User: The target is the tRNA-binding domain of the phenylalanine--tRNA ligase beta subunit from Dehalococcoides mccartyi: KDKWPNVYVGQIMEVNRHPNADRLVLVKVDWGQGQETVVTGAPNCKAGDKVVFARTGAVLIDGHNGKEMVLKPAVLRGVESCGMVCSERELGLSDEHEGILILPADAPVGMLAS

The starting nanobody, numbered sequentially along its chain, is: QVQLVESGGGLVQAGGSLRLSCAASGSISSIGGMGWYRQAPGKQRELVAVIDSDGSTYYADSVEGRSTISSDNAKNTVYLQLSSLKPEDTAVYYCNAEYFLGSVYNAGSSYWGQGTQVTVSS

A model of the two together, with the target as the first chain:
């Protein structure tokens, strides 16, 4: 059994300001088989960091009710987000959600997350 | 799951005003922002205005100064007041909700209403 289908080790390539929101950033993530841009308000996104990247279709934890939810494309202030850079809370690892989970620098981009 | 019901569209003369309403139901505590988009014939859908759960707002340049977005949290309803309407404001207006998962900064989905037609005659 795989740990989380559709959830990968990714690397942040760029972090750019959202054109329509001061609190949001556009995060370009290399997930090994391509790159996606996601929209997040997480305060700790930095280019070069290894992260947990969920593709659309991934099953994540809805922290409001503890139940599973399938990640879908979302639109945030006019910009489409196709994926998520996850916190521990969305992965069901803890209630930690002050920011996204940062993996060790040697985490291999493109590997399914565990 | 979130359901959105729009109302308030219609035919209006140029220079006139309209108020659009969008009532949300379902898992509304998970909504981080609600807003309006519009799509005119032959054009791409574009953002009009958004109000976040903390009350902060954003307006597209095309409607800034001619629109006001507001919320009534007791009714889980968001309003878009459009004034000084022009024929180029003619479009289907769609309500949108941003649904957030485990963190308040990461959206897991967007929900859309079915749209309400606004037609501005010259």

Advisor: All structures and binding outcomes here are computed predictions, with no affinity measurements behind them.

User: What do V50Y, G102H and N106L do together in the nanobody?

Advisor: They are predicted to impair binding severely. In CDR3, N106 hydrogen-bonds to target T40 and the V85 backbone, which leucine's side chain cannot do. Y50 keeps the contact with target R77 and H102 reaches target H97, but the pose shifts, and no single substitution can be blamed.

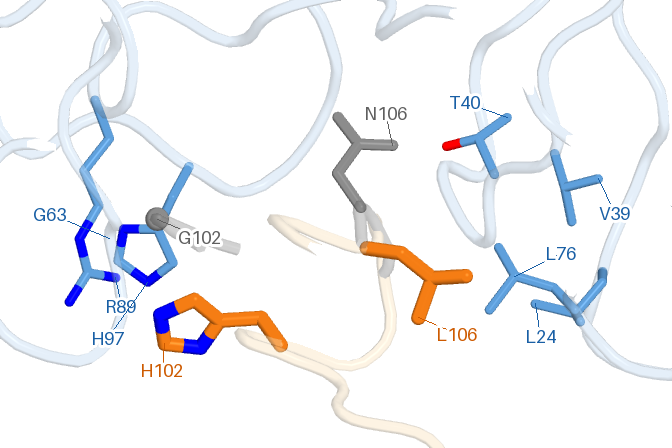
N106L and G102H near target T40, R89 and H97, with old side chains gray, new ones orange and target residues blue. Only one of the repeated predictions is pictured each time, with dashes for its possible hydrogen bonds; the description keeps to bonds found in a majority of the models.

User: What about S56Y, S103Y and S109I?

Advisor: This candidate is predicted to impair binding. Y103 trades serine's side-chain hydrogen bond to target E90 for packing on A42, P43 and H97, while binder Y105 loses its packing on target G41 and A42, perhaps through crowding. I109 meets target M69, and Y56 finds no lasting partner.

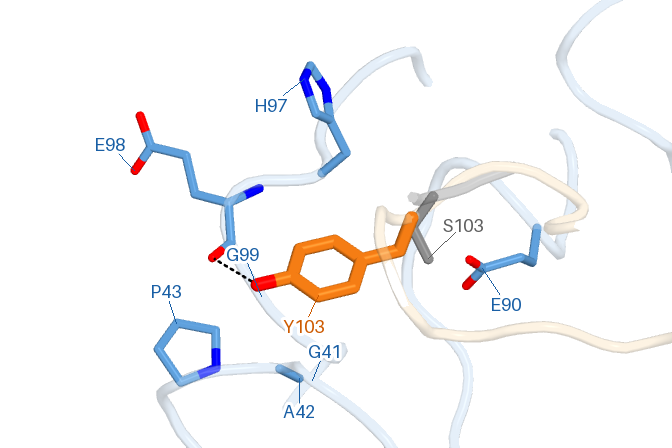
S103Y with target A42, P43, E90 and H97.

User: And A107L alone?

Advisor: The prediction is impaired binding. A107 in CDR3 rests on target L76. Leucine adds contact with target A74, but binder G108 loses its backbone hydrogen bond to target K72, suggesting that the extra bulk displaces the loop.

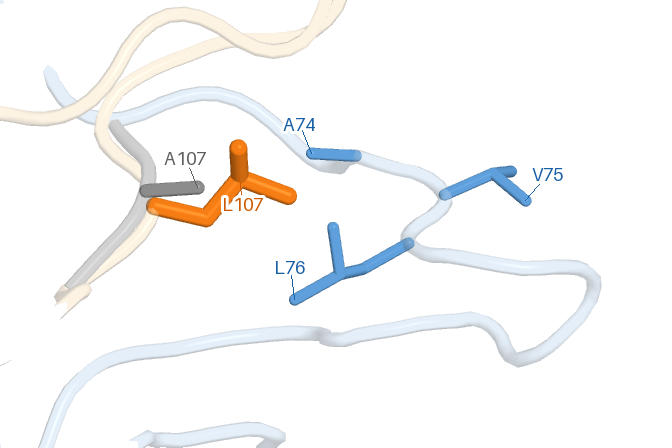
A107L beside target A74, V75 and L76.

User: How does D54K fare?

Advisor: It is predicted to leave binding about the same. The CDR2 aspartate's salt bridge to target R23 disappears and lysine makes no stable contact, so that bridge seems dispensable here. The parent sequence stays.

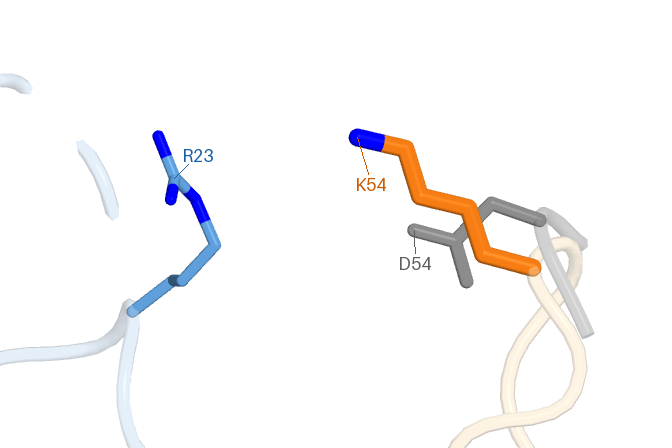
D54K and target R23.

User: What happens with Y105E and S110N?

Advisor: The pair is predicted to impair binding. Y105 in CDR3 lies against target G41, A42 and H97 through G99. Glutamate exchanges that broad contact for a salt bridge to target R23 and packing on L24, possibly a poor trade. N110 keeps serine's hydrogen bond to the target V75 backbone.

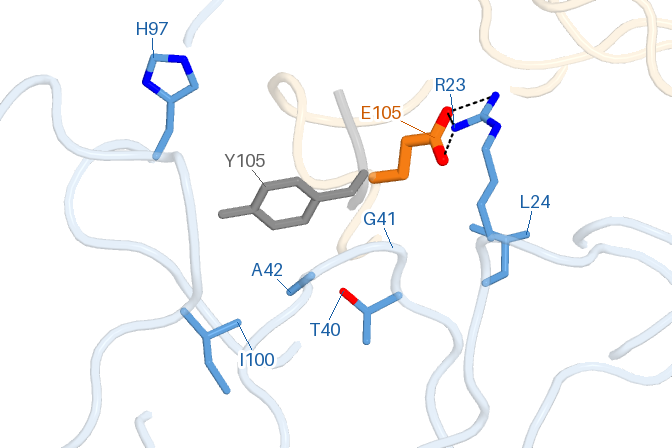
Y105E among target R23, L24, G41, A42 and H97.

User: What does S109A do?

Advisor: It is predicted to improve binding, and joins the parent sequence. Serine only grazes target M69 and K72 through A74, whereas alanine packs on K72. Removing a hydroxyl with no steady partner may let CDR3 settle, though contacts also rearrange elsewhere in the loop.

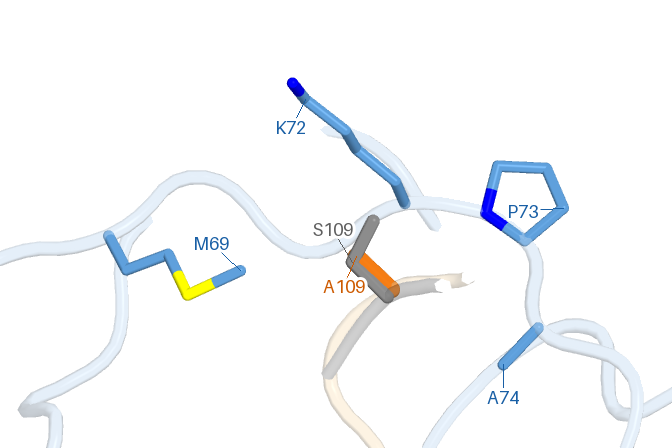
S109A near target M69, K72, P73 and A74.

User: What about Y58Q, L101I and Y105N?

Advisor: Binding is predicted to be greatly impaired. In the parent sequence, Y58 contacts target N20 and R77, L101 lies against target L60, M69 and M84, and Y105 covers target G41. The candidate has no reliable placement, so its contacts cannot explain the result.

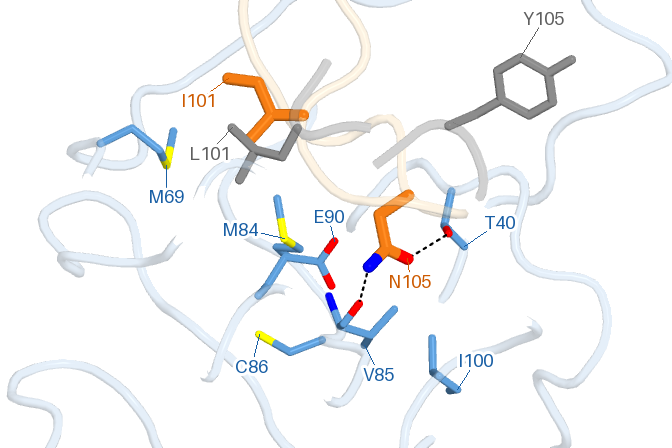
L101I and Y105N with target T40, M69, M84 and E90.

User: And V50Q, T57E and G102T?

Advisor: These are predicted to improve binding, and all enter the parent sequence. G102 hardly meets the target, whereas threonine packs on target R89 and E90 and hydrogen-bonds to E90. Q50 packs on target R77 as valine does, and position 57 still only brushes it. T102 is the plausible contributor, but it is not tested alone.

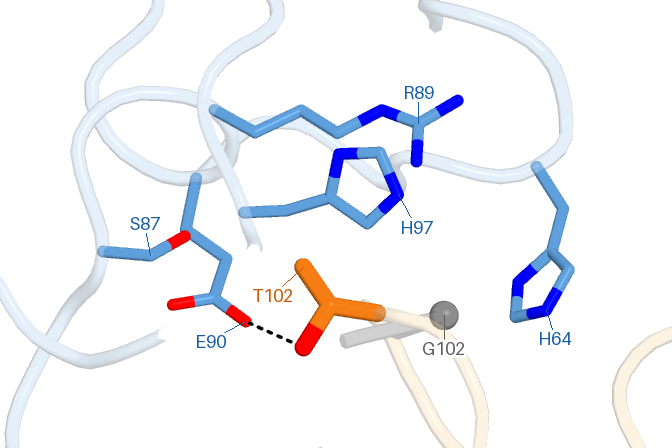
G102T beside target R89, E90 and H97.

User: How do Y99R and L101H compare?

Advisor: They are predicted to impair binding sharply. R99 forms a salt bridge with target D62 but gives up tyrosine's packing on D62 and M69. H101 touches target H64 and abandons leucine's patch around L60, M69 and M84. The charge pair probably cannot replace so much hydrophobic contact.

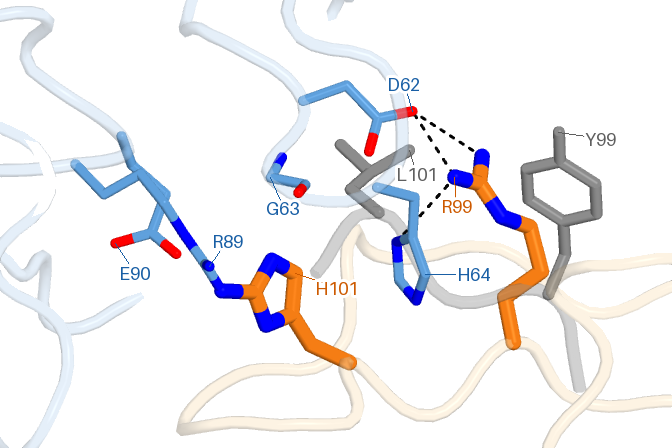
L101H and Y99R near target D62, G63 and H64, with the old binder laid onto the new pose.

User: What does V104I change?

Advisor: Predicted binding is essentially unchanged, so it is not kept. Valine has no persistent contact, while isoleucine packs on target A42, E98 and G99 and makes backbone hydrogen bonds to G41 and A42. It is unclear why these bring no gain.

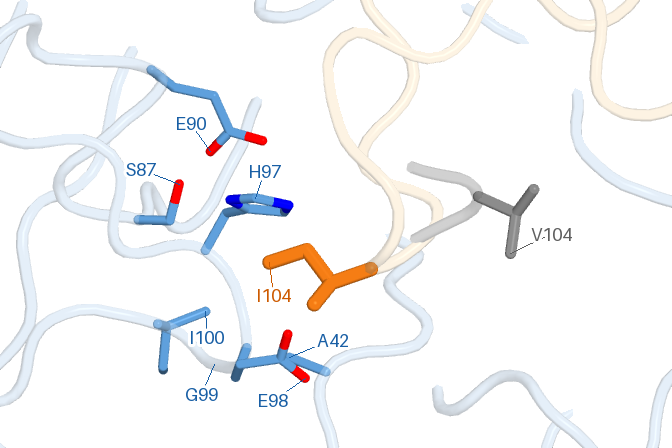
V104I near target A42, E98 and G99, with the old binder laid onto the new pose.

User: And A107D?

Advisor: It is predicted to impair binding heavily. No dependable pose emerges, but placing a charged group where alanine meets the hydrophobic target L76 is likely to be costly.

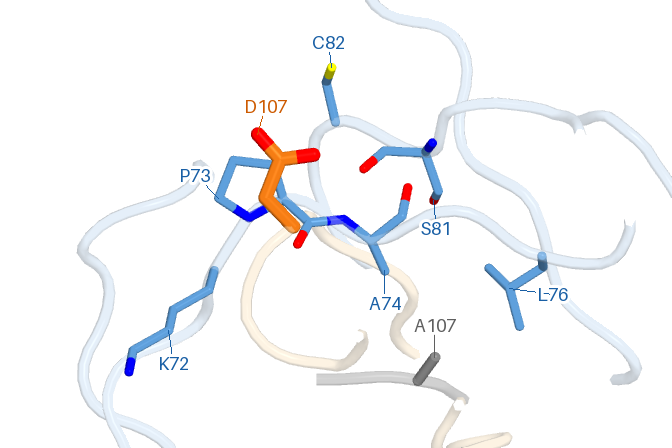
A107D near target A74 and L76, with the candidate laid onto the parent sequence's pose.

User: What about Y58H with L101P?

Advisor: A large impairment of binding is predicted. H58 still packs on target N20 and R77 but lacks tyrosine's hydrogen bond to N20. P101 retains target D62 and M69 while losing L60, M84 and E90, and proline also constrains the backbone. Either substitution could be responsible.

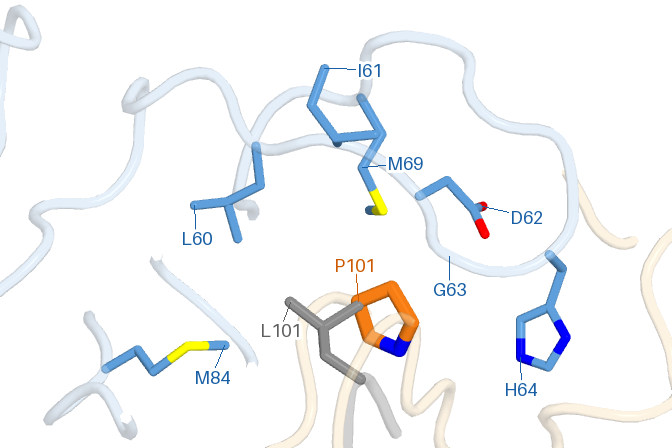
L101P with target L60, D62, M69 and M84.

User: How does T102H do?

Advisor: It is predicted to impair binding. Histidine keeps the hydrogen bond to target E90 but packs on H97 in place of R89, and binder Y99 loses its packing on target D62. The compact threonine may simply fit better.

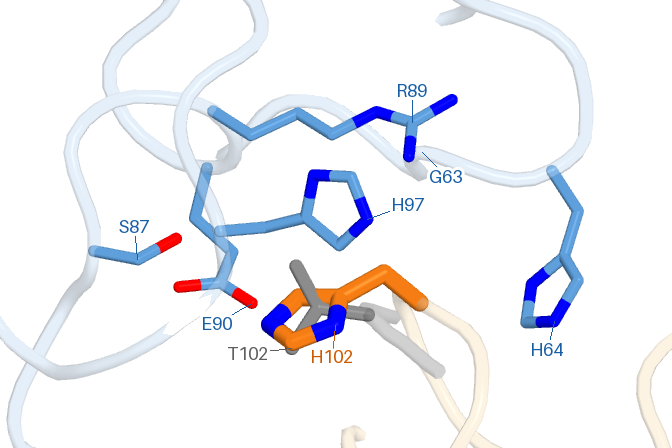
T102H among target R89, E90 and H97.

User: What does N106L do on its own?

Advisor: It is predicted to impair binding severely. Asparagine hydrogen-bonds to target T40, E90 and the V85 backbone, and packs on M84. Leucine is similar in size but makes only glancing contact, suggesting that this site depends on the polar amide.

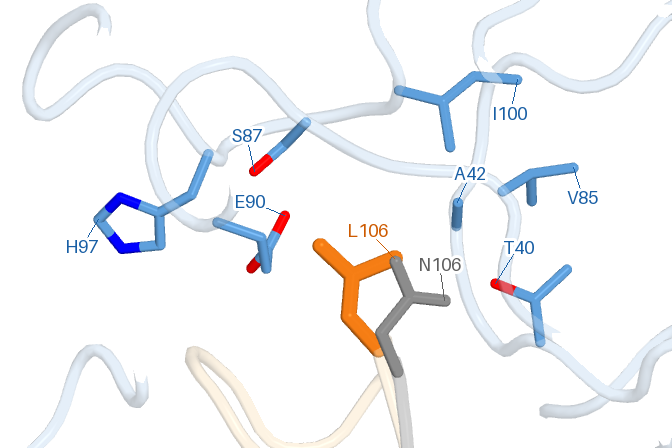
N106L with target T40, V85, S87 and E90.

User: And F100Y, Y105S and A107Q?

Advisor: Together they are predicted to impair binding greatly. F100 and A107 both pack on target L76, and Y105 spans target G41, A42, H97 and G99. Added polarity near L76 or the missing ring could matter, but the pose is too uncertain to tell.

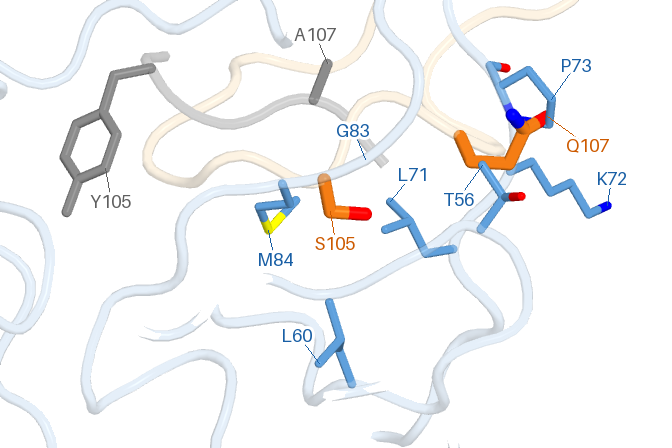
Y105S and A107Q with target L60, K72 and M84, the candidate laid onto the parent sequence's pose.

User: What happens with S53D and V104I?

Advisor: This pair is predicted to improve binding, and both join the parent sequence. S53 in CDR2 has no lasting contact, whereas aspartate forms a salt bridge with target R23, which binder G32 and D52 now also engage. I104 again packs on target A42, E98 and G99. Since V104I alone is neutral, the gain probably comes from D53 or from the combination.

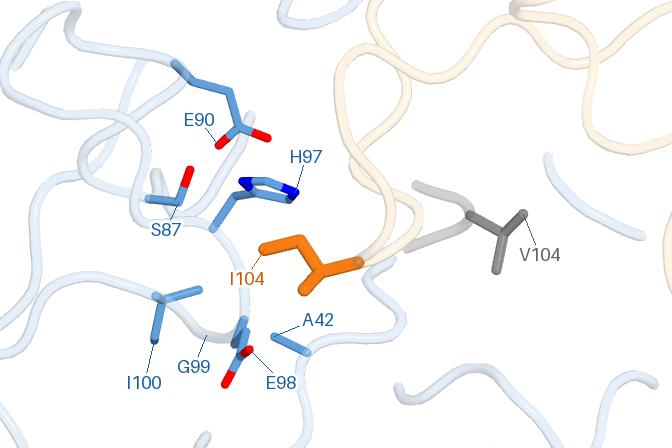
V104I near target A42, E98 and G99, with the old binder laid onto the new pose.

User: What about Y58G?

Advisor: Binding is predicted to be strongly impaired. The CDR2 tyrosine packs on target N20 and R77, while glycine barely reaches R77. The ring's surface appears important.

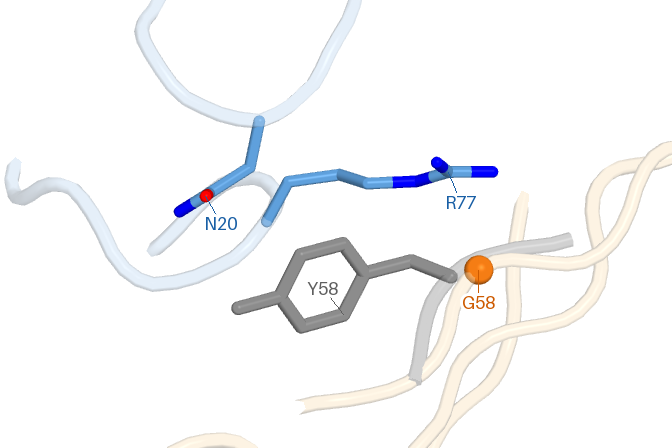
Y58G with target N20 and R77.

User: And Y58E?

Advisor: It is predicted to impair binding markedly as well. Glutamate touches target N20 but neither packs on R77 nor forms a salt bridge with it, and other binder contacts with target R23, R77 and G78 fall away. An opposite charge nearby seems no substitute for the ring.

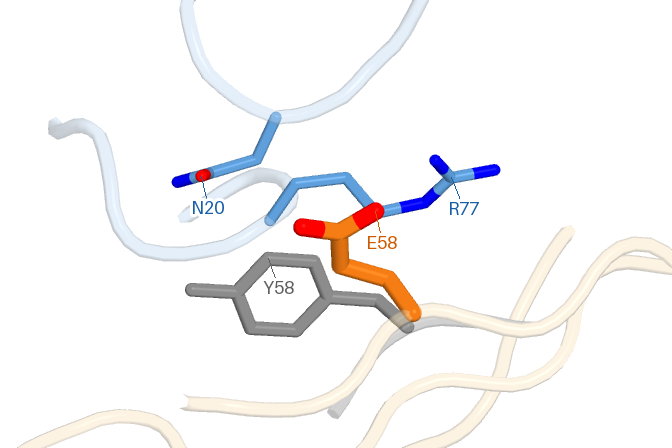
Y58E beside target N20 and R77.

User: How does A107Y fare?

Advisor: It is predicted to impair binding severely. Tyrosine keeps alanine's contact with target L76 and hydrogen-bonds to target R23, but binder F100 loses L76, and L101 and Y105 also lose contacts. As with leucine, the bulk probably distorts CDR3.

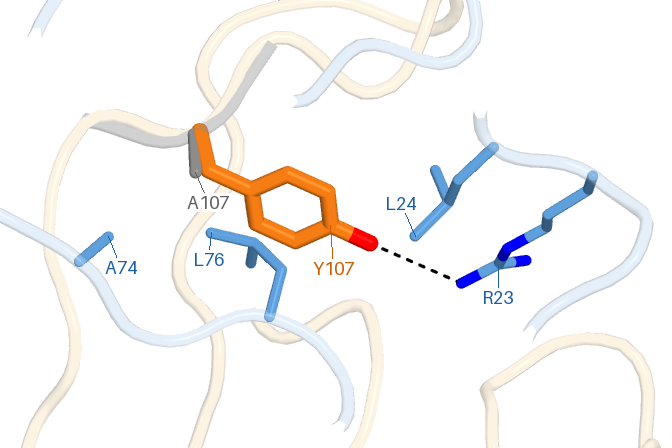
A107Y with target R23, L24, A74 and L76.

User: Which design is best overall, and what does this target want?

Advisor: The best carries V50Q, S53D, T57E, G102T, V104I and S109A, and is predicted to bind far better than the start, with a confidently modelled interface: QVQLVESGGGLVQAGGSLRLSCAASGSISSIGGMGWYRQAPGKQRELVAQIDDDGSEYYADSVEGRSTISSDNAKNTVYLQLSSLKPEDTAVYYCNAEYFLTSIYNAGASYWGQGTQVTVSS

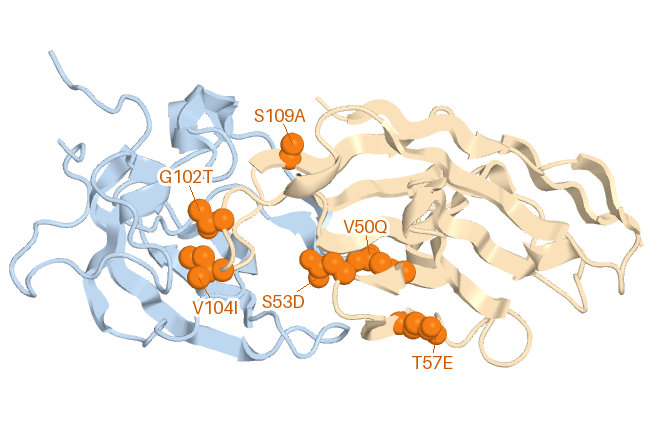
The final complex, with the target pale blue, the binder pale orange and side chains that differ from the start as orange spheres.

In CDR3, the predictions favor asparagine at 106 for hydrogen bonds to target T40, V85 and E90, and small, nonpolar alanines at 107 and 109, against target L76 and K72. They prefer threonine to histidine at 102, beside target R89 and E90. They also favor keeping Y99, F100, L101 and Y105 for packing, although these are only changed in combinations.

In CDR2, the predictions favor tyrosine at 58 against target N20 and R77, and probably aspartate at 53 facing target R23, while the charge at 54 matters little in the one candidate that tests it. They argue against bulk or charge at 107, a hydrophobic replacement at 106, and giving up broad packing for a salt bridge.